Scientist: The target is a HicB family antitoxin from Bacillota.

Target sequence: MFVTYPAIFYKAIDYEGYVIVFPDFENGATQGDNENDAMYMAQDWLGCVLYDDFLKKKKFPKATPIEDVVIEDDEYSIKEKSFKTLVGIDIADYVKKVDTKTVKKTLTIPSYLNEMGKARGVNFSQVLQDALRQEFDID

Starting minibinder: GIIKIPFRGVKDEKQREALFLIVLSKILKKYKDPSYTVIKYEDYYDVTIYDKDGNVLKRARFEFLD

Folding the sequences together gives this model.
């Protein structure tokens, strides 16, 4: 599932870098040291925030159209070097990328399924993971 | 209640200050004639926002996480 939100990249006065603000999220902000780092940090922030909502099947915030986003003046950023752009992420791909941890789960299953699985060389862990990904609509 | 505003991977003090000041300025625009106090701890800043009469409008914690 691909989602996109506008973000404002405020150019910092006192150092090389940007402060990124997401107007559709309450107090949504991050920073980066340059344009590449700032885009990476913005995507990572967006994925991290939406990851919890994705796991809990919460509704995502509505995205403000980019043309309605206003770059604000303040005394801590350089407005003429600041810009607004779209930040997109595939949340399912983000989930797969950040989930590198495995856990042990102790389960009980009917004896006949256990015997059939063993006799046929079934990878129980893989079957369970595939079933859970399908249940959660994750590839 | 206190709103928590997390920032990950920002360890440099100048970067923390810039991030804090820019974000705070956007929050303050939601209020008419606000004032604020800030208390800076090692890994977070606590902010209290007041109206012109000194009543508390909002409390926020800017958290600097690994």
């Amino acid at each position: 599932m691909f989602v996109t939100y506008p973000a404002i990249f405020y150019k910092a006065i006192d150092y090389e870098g940007y402060v990124i603000v997401f107007p559709d999220f309450e107090n949504g902000a991050t920073q980066g040291d340059n344009e590449n780092d700032a885009m990476y940090m913005a995507q990572d922030w967006l994925g991290c925030v939406l990851y919890d909502d994705f796991l809990k099947k919460k509704k995502f915030p509505k995205a403000t159209p980019i043309e309605d986003v206003v770059i604000e003046d303040d005394e801590y950023s350089i407005k003429e070097k600041s810009f607004k752009t779209l930040v997109g992420i595939d949340i399912a791909d983000y989930v797969k990328k950040v989930d590198t941890k495995t856990v042990k789960k102790t389960l009980t299953i009917p004896s006949y399924l256990n015997e059939m699985g063993k006799a046929r060389g079934v990878n129980f862990s893989q079957v369970l993971q595939d079933a859970l990904r399908q249940e959660f609509d994750i590839d | 209640g206190i709103i928590k505003i997390p920032f990950r991977g920002v360890k440099d003090e100048k970067q923390r200050e810039a991030l804090f000041l820019i974000v705070l300025s956007k929050i303050l625009k939601k209020y008419k004639d606000p004032s604020y106090t800030v208390i800076k701890y090692e890994d977070y800043y606590d902010v209290t926002i007041y109206d012109k009469d000194g009543n508390v409008l909002k409390r926020a914690r800017f958290e600097f996480l690994d």

Colleague: All structures and binding effects here are model predictions, and experiments might disagree.

Scientist: The first mutant combines p.Ala18Lys and p.Ile27Leu in the binder's helix, where Ala18 rests against target Tyr15 and Ile27 against target Asn27. What happens?

Colleague: It ranks lower than the starting design, our baseline, and has no reliable placement on the target. Lysine may be too long for alanine's space, though either replacement could be responsible.

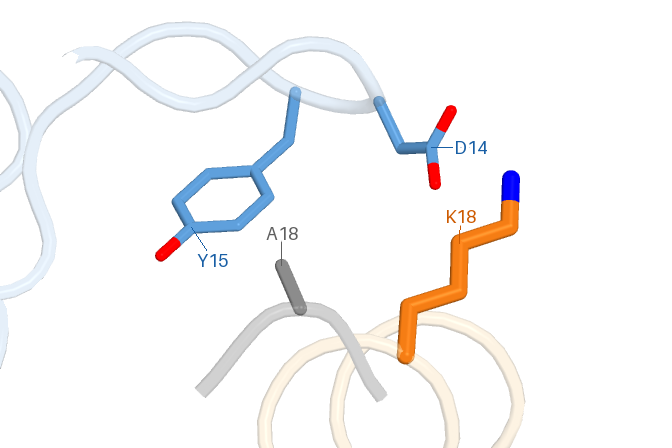
The binder's p.Ala18Lys near target Asp14 and Tyr15, with the old side chain gray, the new one orange and target residues blue. Here and below, any dashes link polar atoms that lie close in one sampled model; the text follows the consensus of the predictions, so the two can differ.

Scientist: What about p.Lys14Glu with p.Ile22Val? In that helix, Lys14 grazes target Asp14 and Tyr15, while Ile22 nestles against Tyr10, Val19 and Tyr76.

Colleague: Predicted binding is weaker, and the pose is uncertain. Valine may underfill the hydrophobic patch, or glutamate may repel Asp14.

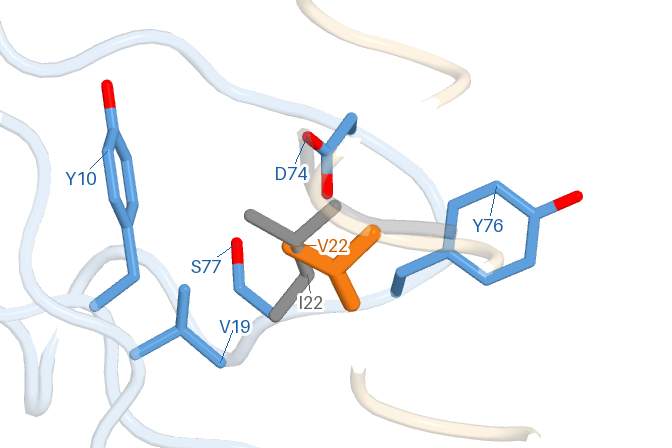
The p.Ile22Val site, with target Tyr10, Val19 and Tyr76.

Scientist: And p.Val10Asn with p.Gln15Tyr? The binder's loop residue Val10 brushes target Gln31, and its helical Gln15 touches Tyr15 and hydrogen-bonds to Asp33.

Colleague: This pair ranks lower, with no dependable pose. A bulky ring might not reproduce glutamine's hydrogen bond, but the effects can't be separated.

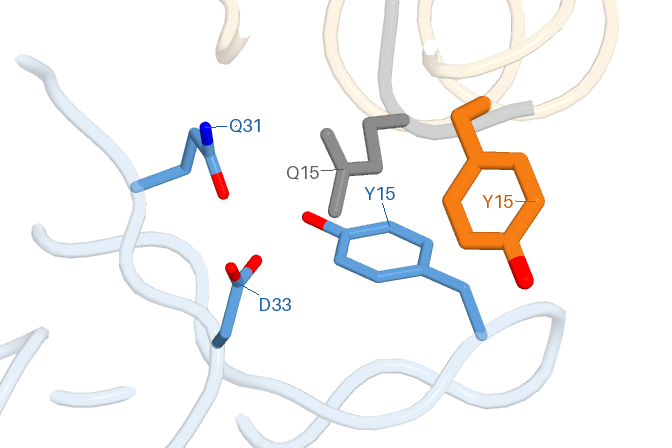
The p.Gln15Tyr site, with target Tyr15, Gln31 and Asp33.

Scientist: Arg8, on the binder's first strand, only skims target Met41. What does p.Arg8Gln do?

Colleague: The ranking is essentially unchanged, so the baseline stays. Glutamine skims Met41 too, and the charge seems to matter little at this stage.

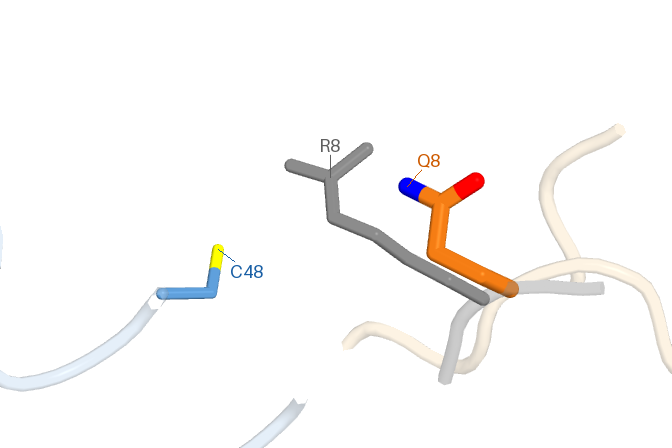
The p.Arg8Gln site, with target Cys48.

Scientist: How about p.Ile27Met, where the binder's isoleucine leans on target Asn27?

Colleague: Predicted binding is about the same, and it isn't kept. Methionine makes lighter contact with Asn27, suggesting that a close fit there isn't critical.

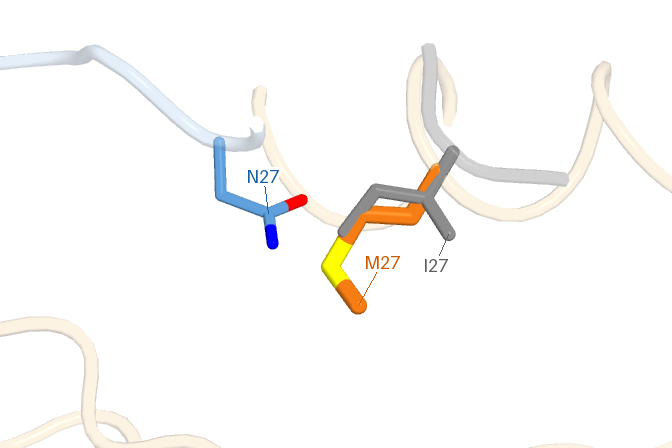
The p.Ile27Met site, with target Asn27.

Scientist: Consider p.Gln15Asn with p.Lys26Gln. Binder Gln15 meets Tyr15 and Asp33, while helical Lys26 lies against target Tyr10 and forms salt bridges with Glu72 and Asp74.

Colleague: Together they are predicted to diminish binding, leaving the placement unresolved. Neutral glutamine cannot form those salt bridges, and the shorter asparagine may fall short of Asp33. Either could matter.

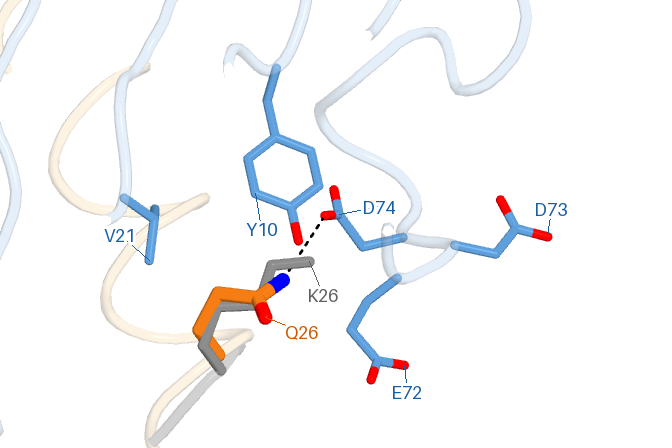
The p.Lys26Gln site, with target Tyr10, Glu72 and Asp74.

Scientist: What of p.Phe7Leu with p.Leu19Asn? The binder's strand sets Phe7 against target Ala29, and its helix sets Leu19 against Val19, Thr30 and Gln31.

Colleague: That mutant is predicted to bind more weakly, without a trustworthy pose. Both replacements remove hydrophobic surface, which probably helps cover these target strands.

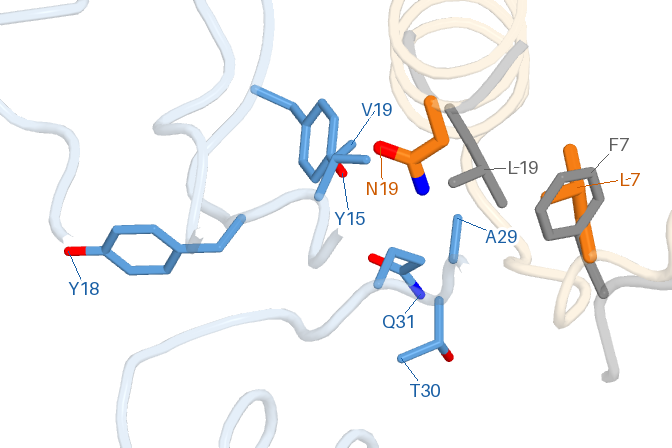
The p.Leu19Asn and p.Phe7Leu sites, overlaid on the baseline's pose, with target Val19, Ala29, Thr30 and Gln31.

Scientist: Next come p.Ala18Phe and p.Leu21Ala. The binder's Ala18 touches target Tyr15, and its Leu21 touches Tyr76.

Colleague: The mutant ranks lower, and its position on the target is unclear. Phenylalanine could crowd the loop bearing Tyr15, while alanine could leave Tyr76 uncovered.

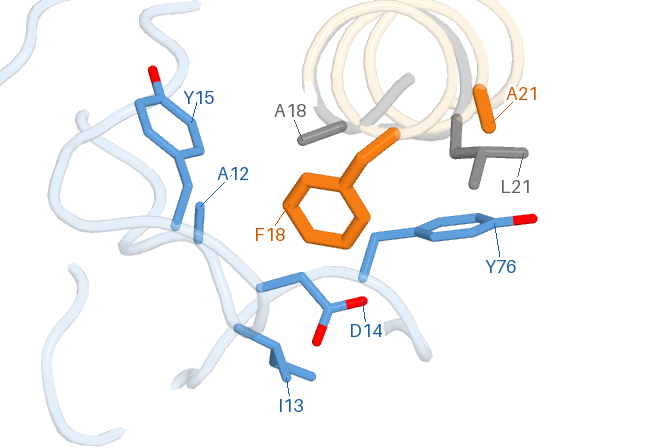
The p.Ala18Phe and p.Leu21Ala sites, with target Asp14, Tyr15 and Tyr76.

Scientist: And p.Ile5Glu alone? Ile5, in the binder's first strand, contacts target Asn27.

Colleague: Predicted binding weakens, and no convincing pose emerges. Isoleucine suits a strand and tolerates burial, whereas glutamate probably pays a price for shedding water there.

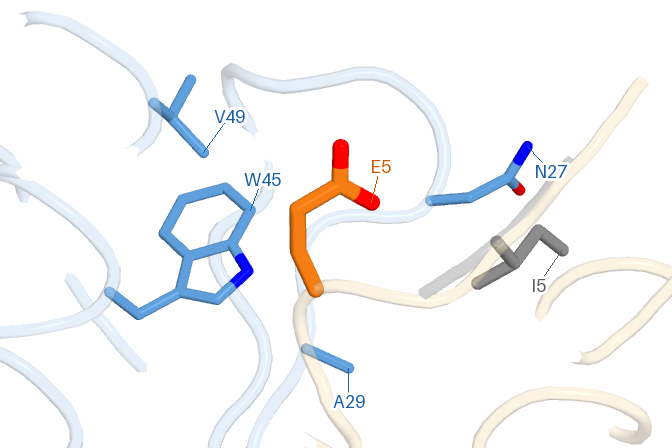
The p.Ile5Glu site, overlaid on the baseline's pose, with target Asn27, Ala29, Trp45 and Val49.

Scientist: Neither Ile2, in a binder loop, nor Lys30, in its helix, touches the target consistently. What about p.Ile2Glu with p.Lys30Leu?

Colleague: It ranks far higher and becomes the baseline. Neither new residue makes steady contact, but the binder's first strand changes partners. Ile3 meets target Glu26, Phe7 trades Ala29 for Gln31, and Arg8's backbone hydrogen-bonds to Gln31. Binder Gln15 loses its bond to Asp33, and Ala18 leaves Tyr15. The effect may be indirect, since contacts at the replaced positions don't explain it.

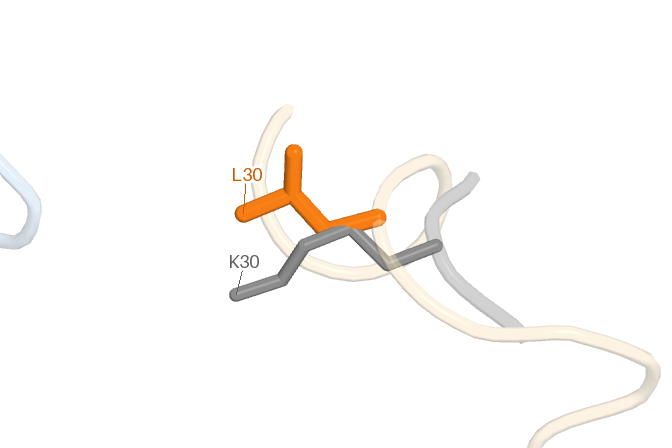
The p.Lys30Leu site, with no target residue close enough to draw.

Scientist: The binder's helical Ser25 lightly touches target Asp74 and Tyr76. How does p.Ser25Lys fare?

Colleague: It is predicted to bind far more weakly, with no reliable pose. Despite the nearby acid, there may be too little room for lysine.

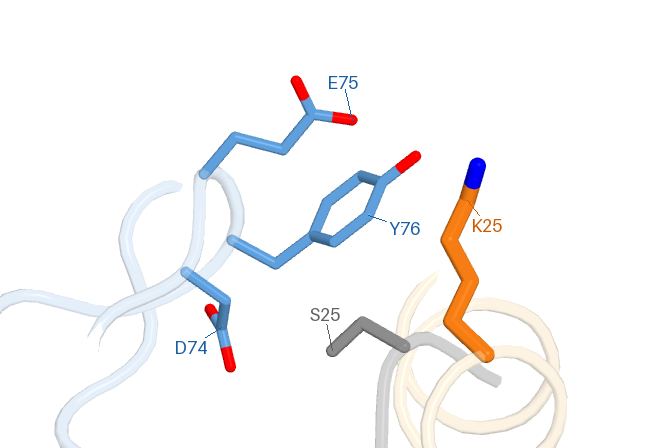
The p.Ser25Lys site, with target Asp74, Glu75 and Tyr76.

Scientist: Binder Ala18 now sits against target Asp14. What does p.Ala18Gln do?

Colleague: It ranks far lower. Glutamine still touches Asp14, and binder Phe7 and Val10 gain contacts with Thr30 and Gln31 respectively, but Ile22 loses target Tyr10. Extra bulk may displace the helix, which would also fit the mutants carrying lysine or phenylalanine here.

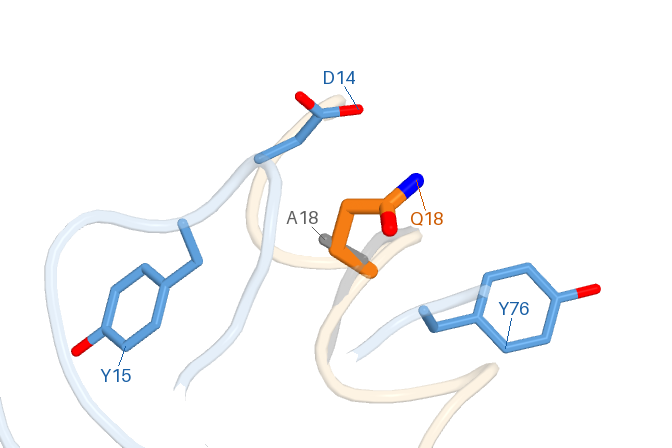
The p.Ala18Gln site, with target Asp14, Tyr15 and Tyr76.

Scientist: Pro6, in the binder's first strand, just brushes target Ala29. What about p.Pro6Arg?

Colleague: This is predicted to boost binding greatly, and it joins the baseline. Arg6 pairs backbone to backbone with Ala29, hydrogen-bonds through its backbone to Thr30, and lies against Trp45. Binder Lys4 also pairs with Ala29, makes a backbone hydrogen bond to Trp45 and touches Val49. Meanwhile, Ile22's contact with Tyr10 and Lys29's bond to the Asp73 backbone are lost.

Proline lacks a backbone NH, so replacing it probably lets the strand zip onto the target's strand, while arginine's long side chain covers the tryptophan.

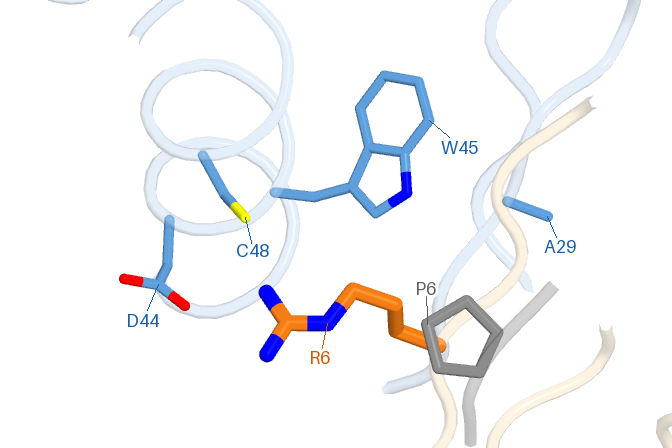
The p.Pro6Arg site, with target Ala29, Asp44, Trp45 and Cys48.

Scientist: Then p.Arg8Ser with p.Val23Tyr? Binder Arg8 touches Met41 and bonds to Gln31 through its backbone, while helical Val23 sits on target Ala29.

Colleague: Predicted binding is much weaker, and the pose is undetermined. Tyrosine may obstruct the paired strands, or serine may give up useful contact with Met41.

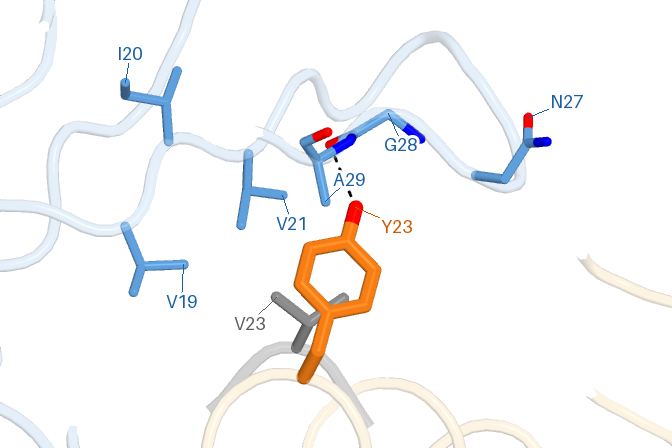
The p.Val23Tyr site, with target Val21, Asn27, Gly28 and Ala29.

Scientist: What about p.Lys29Gln with p.Lys58Leu? Lys29, on the binder's helix, forms a salt bridge with target Glu72, and Lys58, on its fourth strand, forms one with Glu26.

Colleague: The combination ranks lower. Gln29 touches Glu72 and hydrogen-bonds to the Asp73 backbone, while Leu58 hardly reaches Glu26. Some contacts appear elsewhere, including binder Ile22 with Tyr10, but Lys4 loses Ala29, Trp45 and Val49. The lost salt bridges and loosened strand pairing may both contribute.

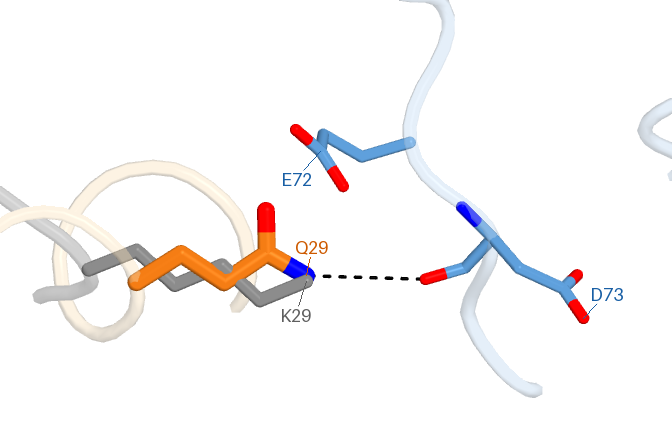
The p.Lys29Gln site, with target Glu72 and Asp73.

Scientist: And p.Ile22Met with p.Lys58Asn? Binder Ile22 currently touches target Ala12, Val19 and Tyr76, and Lys58 has its salt bridge to Glu26.

Colleague: This mutant is predicted to bind more tightly and becomes the baseline. Met22 keeps those partners and adds Tyr10, while Asn58 hydrogen-bonds to Glu26. Binder Gln15, Ala18 and Leu19 lose touch with Tyr15, Asp14 and Gln31, respectively. Methionine's reach may suit the patch, though the credit can't be divided between the replacements.

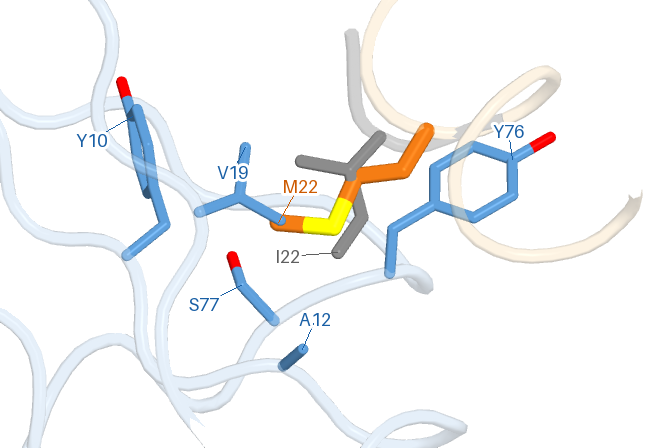
The p.Ile22Met site, with target Tyr10, Ala12, Val19 and Tyr76.

Scientist: With binder Met22 against Tyr10, Ala12, Val19 and Tyr76, what does p.Met22Leu do?

Colleague: It ranks far lower. Leucine keeps those neighbors, adds Ser77 and restores the contacts just lost by Gln15, Ala18 and Leu19. However, binder Arg6 loses Cys48, and salt bridges break between Arg8 and target Asp44 and between Lys29 and target Asp74. A branched side chain may seat the helix differently, at a cost to distant contacts.

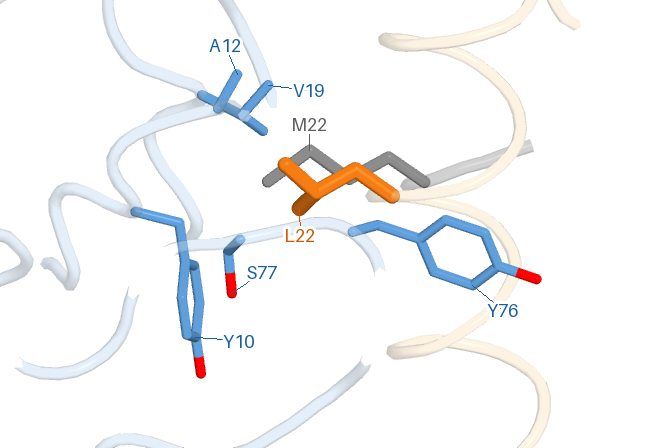
The p.Met22Leu site, with target Tyr10, Ala12, Val19, Tyr76 and Ser77.

Scientist: Which design is best overall?

Colleague: The one carrying p.Ile2Glu, p.Pro6Arg, p.Ile22Met, p.Lys30Leu and p.Lys58Asn. It ranks far higher than the start and has a confidently predicted interface, in which Leu30 now touches target Glu26 and Asn27.

Final sequence: GEIKIRFRGVKDEKQREALFLMVLSKILKLYKDPSYTVIKYEDYYDVTIYDKDGNVLNRARFEFLD

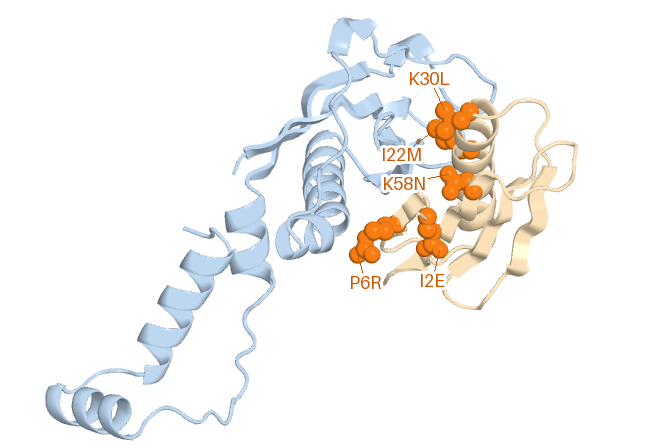
The final complex, with the target pale blue, the binder pale orange and side chains that differ from the start as orange spheres.

Scientist: So what does this target want from a binder?

Colleague: The predictions favor a strand whose backbone, at binder positions 4 to 8, hydrogen-bonds along target Ala29 to Gln31. Hydrophobic Ile5 and Phe7 rest on that stretch, Arg6 covers Trp45 and Cys48, and Arg8 reaches Asp44. Proline at 6 and glutamate at 5 are disfavored.

On the binder's helix, they favor flexible, unbranched methionine at 22 against Tyr10, Ala12, Val19 and Tyr76, with leucines at 19 and 21. Lysines at 26 and 29 complement the loop bearing Glu72 and Asp74, and a hydrogen-bond donor at binder position 58 suits Glu26, though the support for these and the leucines comes from paired replacements. They disfavor larger side chains at binder positions 18 and 25, and probably 23, even where an opposite charge lies nearby.